# Tracing Mutations in an Antibody Against an Anti-Sigma Factor Antagonist

The starting design was an antibody Fv set against a helical patch and neighbouring loops of an anti-sigma factor antagonist from Streptomycetaceae. All structures and binding changes described here came from computer prediction, with nothing measured in the lab.

Target sequence: MTQISPSHIDPSSRATLTTARIGSVLVLRLAGELDLASGTILDEASATDASMIVFDLSRLDFCDSTGLNILLRLRLDAERRGIPVHVAAAPRQVARLLEITGAAQIFPMHDSVETAMSTLSGEQG

Starting heavy and light chains: VH: EVKLLESGGGLVQPGGSLKLSCAASGFTFSNYWMNWVRQAPGKGLEWIGEISRGSAFINYTPSLKDKFIISRDNAKNTLYLQMIKVRSEDTALYYCVRDSGIINSPFSWGQGTLVTVSA VL: QAVVTQESALTTSPGETVTLTCRSSTGAMTIRRYANWVQEKPDHLFTGLIGGASNRNPGVPARFSGSLIGDKAALTITGAQTEDEAIYFCALAGPFHAVFGGGTKLTVL

A model of the two together, with the target as the first chain:
Amino acid sequence: MTQISPSHIDPSSRATLTTARIGSVLVLRLAGELDLASGTILDEASATDASMIVFDLSRLDFCDSTGLNILLRLRLDAERRGIPVHVAAAPRQVARLLEITGAAQIFPMHDSVETAMSTLSGEQG
Amino acid sequence: EVKLLESGGGLVQPGGSLKLSCAASGFTFSNYWMNWVRQAPGKGLEWIGEISRGSAFINYTPSLKDKFIISRDNAKNTLYLQMIKVRSEDTALYYCVRDSGIINSPFSWGQGTLVTVSA
Amino acid sequence: QAVVTQESALTTSPGETVTLTCRSSTGAMTIRRYANWVQEKPDHLFTGLIGGASNRNPGVPARFSGSLIGDKAALTITGAQTEDEAIYFCALAGPFHAVFGGGTKLTVL
């Protein structure tokens, strides 16, 4: 069982977003449950300029295919502006989704935000 | 049928290195997360770590992180465990365990390979 | 630093229903994570019974069922048989690692 089914619970997003800048890098930390109710959670970030965007997924408890599409839409918009989007610290449930859907080959994957940021210095993994 | 066959165990001196292999057959190896688990004599089970389908995600029990390196070769249907600077407490049966790539599917276990660390 | 706790030993009789439990010292390894149950029989013969908290492996007898009860994972044997005498381990998974419990020795008398 991957979740306890909540009946009669408000479908409002259970995900939260914390934004931080580290130099020219925009770090988007997602926490909680990323699903259908989270549809606008990244709207402000998709308009933001940066040299790189990093999704920090270390506190994400749940992500379904709708949640993944939210991440993919931000990637599409950012890459049209020349901004690469990386994923850091995906927990097991999220990592399994990223692999079974093929998204792990679309996003550069890292163990940490620090490792993702090292790609700007020209380090090779 | 799913088959997991561990090999490469044996007697090793403290401070030595050893690389274990697990040959997989009867399923599409590249679709599954794989695990290493060990059982020391007279002890319970200890999860060592896991590796994702394409090796993009590799996790270890925190206290074991610098002692082992998990890898896989999907072209050879083989899972590996590199053991580094072994100690007597690393004496155990080492098991290859298939984790499900599908949510809610159970583990499949190999027969184990014995590593004995003795001066 | 999760610790996974199981009963150390339980005794039952043929035909009885017995429930083994498994819990983590941290919530990150409980209800919203996968639980796996493994049976150890003599000479280190390990058989995966239950994955994902409730999914029985093919070939595992229907008397074995897995569930979540509160903050615990549970393995229930409905109508225990003498061949069910074994050690039963659970594994609980956190976001980045898994931990086995100490195992429950089940005696069927």

Numbering runs sequentially along each chain, not by an antibody scheme.

The heavy chain covered the helical patch. Heavy Glu50 formed a salt bridge with target Arg92, and heavy Asp99 with target Arg96. Heavy Trp33 and Phe57 lay against target Ala95, while Trp33 and heavy residues 52 to 54 hydrogen-bonded to target Glu99. In CDR-L3, light Pro95 and Phe96 rested on target Pro91. Each mutant was compared with the parent sequence, meaning the best design up to that point.

## 1. Heavy Asp99Glu and light Arg33Lys

In a word, the predicted effect of heavy Asp99Glu with light Arg33Lys was neutral. The longer CDR-H3 acid kept its salt bridge to target Arg96 and also reached Arg92. Light position 33, in CDR-L1, made no stable contact as either residue. The extra charge pairing brought no evident benefit, and the parent sequence was kept.

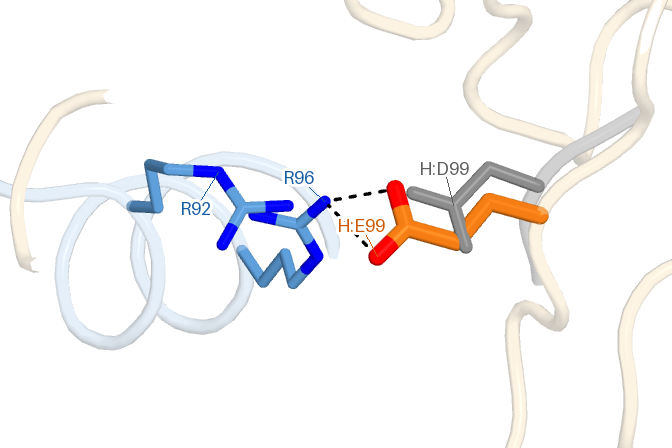
Heavy Asp99Glu with target Arg92 and Arg96, showing the old side chain in gray, the new in orange and the target's residues in blue. These views use one predicted model apiece and draw its polar contacts as dashes; the text counts only contacts that most of the models share.

## 2. Heavy Ser55Tyr

Given heavy Ser55Tyr, predicted binding stayed level. Serine at this CDR-H2 position only grazed target Glu99, and tyrosine did the same. The aromatic ring apparently found no surface to cover, and it was not carried forward.

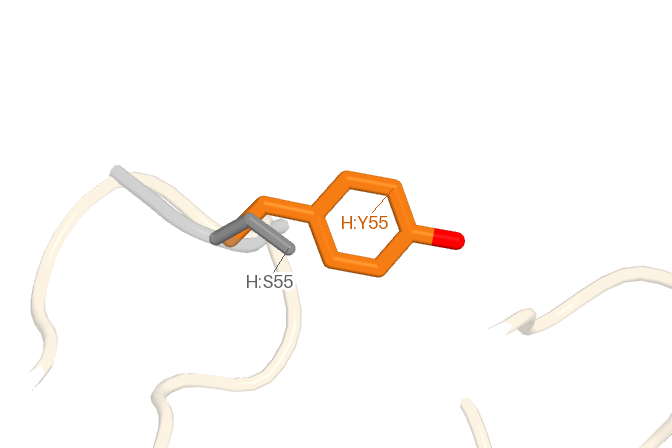
Heavy Ser55Tyr, with no target residue near enough to be drawn.

## 3. Light Ala53Ile and Ser54Leu

Following light Ala53Ile and Ser54Leu, the modelled complex showed essentially unchanged binding. Neither CDR-L2 position engaged the target before or after, so the larger hydrophobic side chains presumably had nothing to pack against. Some contacts shifted elsewhere, but the parent sequence stood.

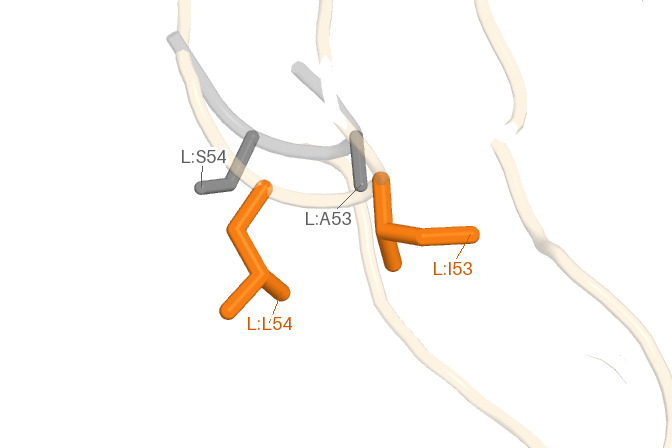
Light Ala53Ile and Ser54Leu, with the old binder laid onto the new pose and no target residue near enough to be drawn.

## 4. Light Arg33Lys

The call for light Arg33Lys alone was that predicted binding was flat. The swap preserved a positive charge at a position with no lasting target contact. Neighbouring light Arg32 settled against target Phe62, to no apparent advantage, and the mutation was left out.

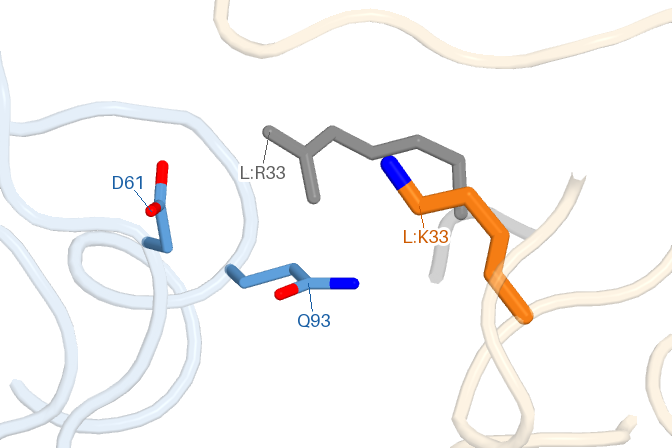
Light Arg33Lys with target Asp61 and Gln93.

## 5. Light Pro95Lys

Summed up briefly, light Pro95Lys was predicted to be far better. Proline had packed against target Pro91 and shared a backbone hydrogen bond with Arg92. Lysine kept both, and added packing and a salt bridge with target Asp61 and a hydrogen bond to the Arg59 backbone. Its long, positively charged side chain probably suited an acidic loop that proline could not reach.

Elsewhere, heavy Arg53 gained a salt bridge to target Glu99, while heavy Ser52 and Gly54 lost their hydrogen bonds to it. This mutant became the parent sequence.

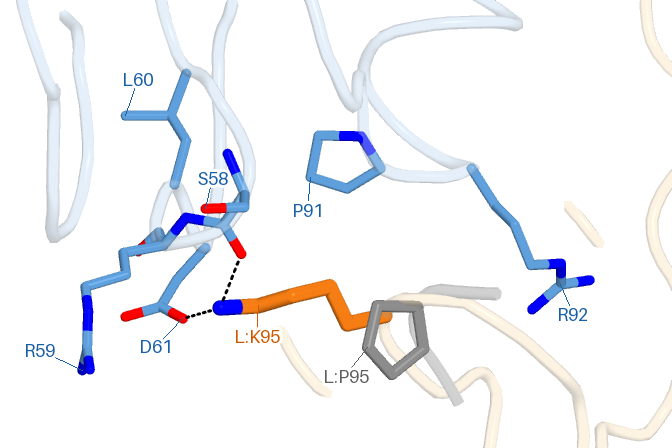
Light Pro95Lys with target Arg59, Asp61, Pro91 and Arg92.

## 6. Heavy Asn104Phe

With heavy Asn104Phe, computed binding held steady. In CDR-H3, asparagine had only brushed target Arg92 and Arg96. An aromatic ring can stack against arginine, but this one remained just as peripheral and was not adopted.

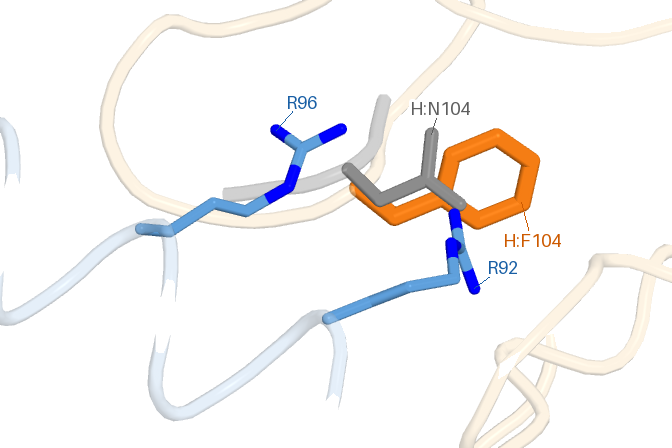
Heavy Asn104Phe with target Arg92 and Arg96.

## 7. Heavy Glu50Gln and light Lys95Met

Following heavy Glu50Gln and light Lys95Met, the complex showed severely impaired predicted binding. The mutant could not be placed reliably on the target, so its contacts were unknown. In the parent sequence, heavy Glu50 had paired with target Arg92 and Arg96, and light Lys95 with target Asp61. Both replacements kept roughly the size but removed the charge, suggesting that charge mattered at one or both sites. The pair was rejected.

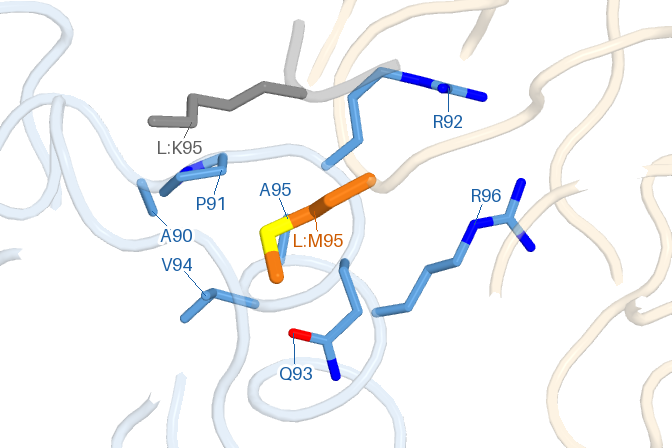
Light Lys95Met, laid onto the earlier design's pose, with target residues including Pro91, Arg92 and Arg96.

## 8. Light Phe96Pro

The call for light Phe96Pro was that predicted binding was sharply down. Phenylalanine had lain against target Ser58 and Pro91, whereas proline made no stable contact. Light Gly94 and Lys95 also lost their backbone hydrogen bonds to target Arg92, and Lys95 its bond to the Arg59 backbone. Proline likely both removed a packing surface and distorted CDR-L3, so Phe96 stayed.

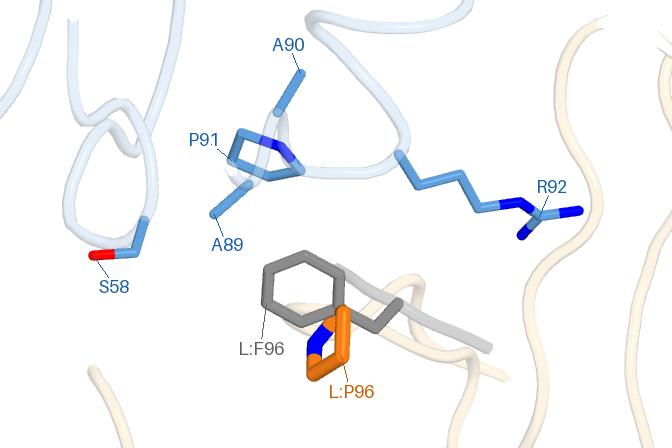
Light Phe96Pro with target Ser58, Ala89, Ala90, Pro91 and Arg92.

## 9. Heavy Glu50Gln and light Phe96Glu

In short, heavy Glu50Gln with light Phe96Glu was predicted to be far worse. No trustworthy pose emerged. The mutant neutralized the acid that had faced target Arg92 and Arg96, and put a charge where an aromatic ring had covered target Pro91. Either could plausibly have done the damage, and neither was kept.

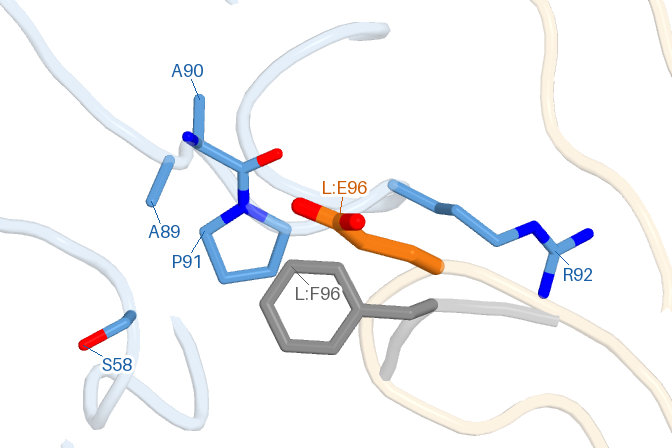
Light Phe96Glu, laid onto the earlier design's pose, with target Ser58, Ala89, Ala90, Pro91 and Arg92.

## 10. Heavy Ala56Ile and Asp99Glu

Given heavy Ala56Ile and Asp99Glu, predicted binding rose. Alanine in CDR-H2 had made no stable contact, but isoleucine reached target Met109, a good hydrophobic match. Heavy Glu99 kept the salt bridge to target Arg96, and heavy Ser52 and Gly54 regained their hydrogen bonds to target Glu99.

The new packing was a plausible cause, since Asp99Glu had been part of a neutral mutant earlier, but Ala56Ile was never tested alone. Both mutations entered the parent sequence.

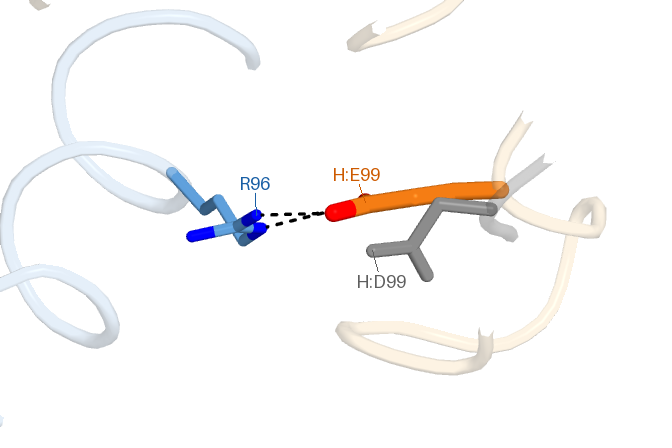
Heavy Asp99Glu with target Arg96.

## 11. Light His97Ser

After light His97Ser, the modelled complex bound about as well as before. Histidine in CDR-L3 had scarcely met target Arg92, while serine hydrogen-bonded to it through its backbone. That bond may have added little at an arginine already well engaged, and the parent sequence was retained.

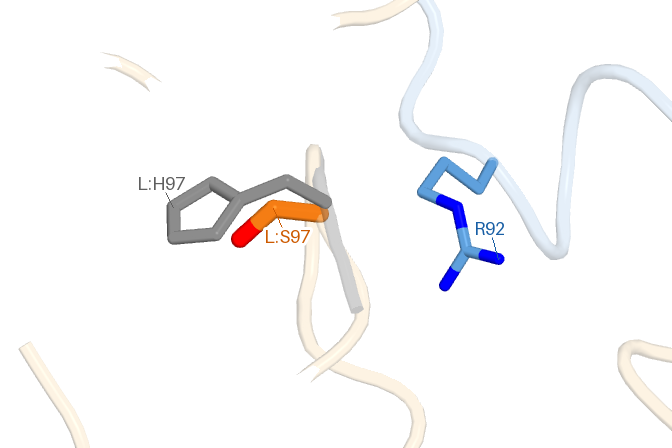
Light His97Ser with target Arg92.

## 12. Heavy Asn104Phe and light Ala98Glu

For heavy Asn104Phe with light Ala98Glu, the predicted verdict was flat binding. Phenylalanine traded asparagine's hydrogen bond to target Arg96 for broader packing across Arg92, Gln93 and Arg96. In CDR-L3, glutamate formed a salt bridge with target Arg92, which alanine had only skimmed. Losses elsewhere, including light Gly94's bond to that arginine, may have offset these gains. Neither mutation was carried forward.

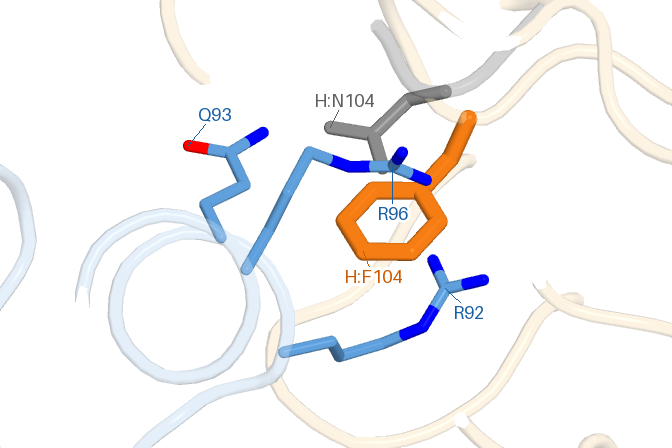
Heavy Asn104Phe with target Arg92, Gln93 and Arg96.

## 13. Light Tyr34Phe and Gly94Gln

One word covered the prediction for light Tyr34Phe with Gly94Gln: neutral. Position 34 in CDR-L1 had no steady contact with or without its hydroxyl. Gln94 lost glycine's backbone hydrogen bond to target Arg92, but light His97 gained one, perhaps compensating. The parent sequence remained unchanged.

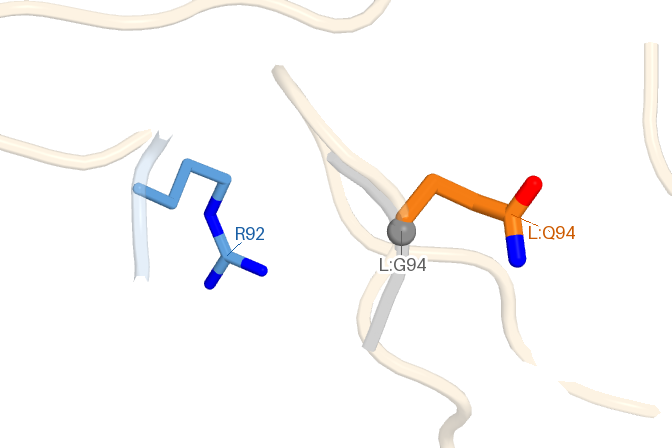
Light Gly94Gln with target Arg92.

## 14. Light Ala98Glu

With light Ala98Glu alone, expected binding stayed level. Glutamate again turned a glancing contact with target Arg92 into a salt bridge. The contacts did not explain why this failed to help, although the cost of stripping water from charged groups can cancel their attraction. The mutation was not kept.

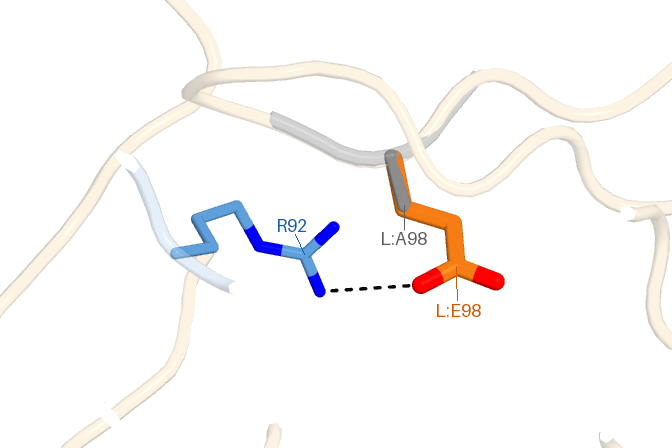
Light Ala98Glu with target Arg92.

## 15. Heavy Gly54Ser and light Ala98Asp

Following heavy Gly54Ser and light Ala98Asp, the complex showed improved predicted binding. Serine preserved glycine's backbone hydrogen bond to target Glu99 and added another through its hydroxyl, while aspartate formed a salt bridge with target Arg92. Heavy Ile56 also reached target Ala104, though heavy Glu50 lost its salt bridge to target Arg96, and heavy Arg53 its salt bridge to target Glu99.

Glutamate at light position 98 had paired with the same arginine without benefit, so the gain might have come from the serine, the shorter acid or both. This mutant became the parent sequence.

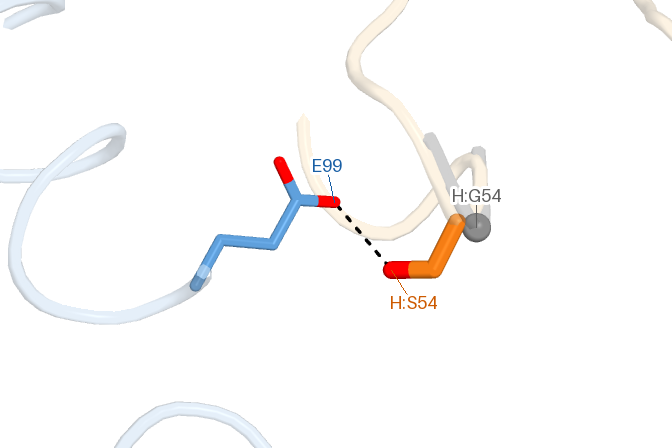
Heavy Gly54Ser with target Glu99.

## The resulting design and what the target wanted

The best design overall carried heavy Gly54Ser, Ala56Ile and Asp99Glu with light Pro95Lys and Ala98Asp. Its interface was modelled with confidence, and its predicted binding was far better than the starting design's.

Final heavy and light chains: VH: EVKLLESGGGLVQPGGSLKLSCAASGFTFSNYWMNWVRQAPGKGLEWIGEISRSSIFINYTPSLKDKFIISRDNAKNTLYLQMIKVRSEDTALYYCVRESGIINSPFSWGQGTLVTVSA VL: QAVVTQESALTTSPGETVTLTCRSSTGAMTIRRYANWVQEKPDHLFTGLIGGASNRNPGVPARFSGSLIGDKAALTITGAQTEDEAIYFCALAGKFHDVFGGGTKLTVL

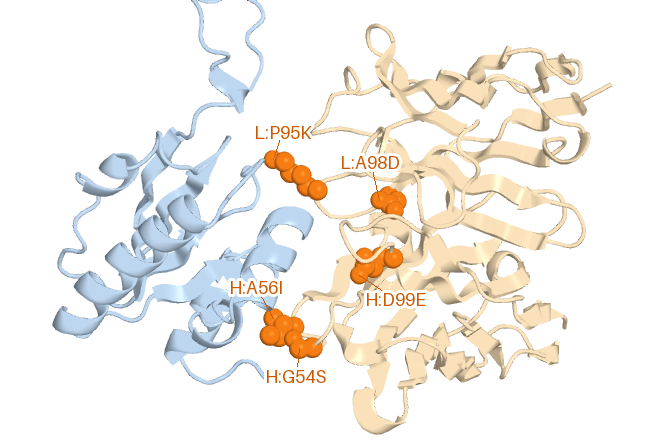
The whole final complex, with the target in pale blue, the binder in pale orange and side chains that differ from the start as orange spheres.

The predictions favored a long, positive side chain at light position 95, facing target Asp61, beside an aromatic ring at light 96 covering target Pro91. These had the clearest support from single mutations. The favored design also placed acids at heavy 50 and light 98 against target Arg92, and at heavy 99 against Arg96. Heavy Trp33, Ser52 and Ser54 supplied hydrogen bond donors to target Glu99, while hydrophobic heavy Ile56 and Phe57 covered target Ala104 and Met109.

The predictions argued against proline at light 96, and against neutralizing heavy Glu50 together with replacing light Lys95 or Phe96. They gave no reward for extra bulk at heavy 55, heavy 104 or light 53 and 54, and a new salt bridge did not by itself guarantee better predicted binding.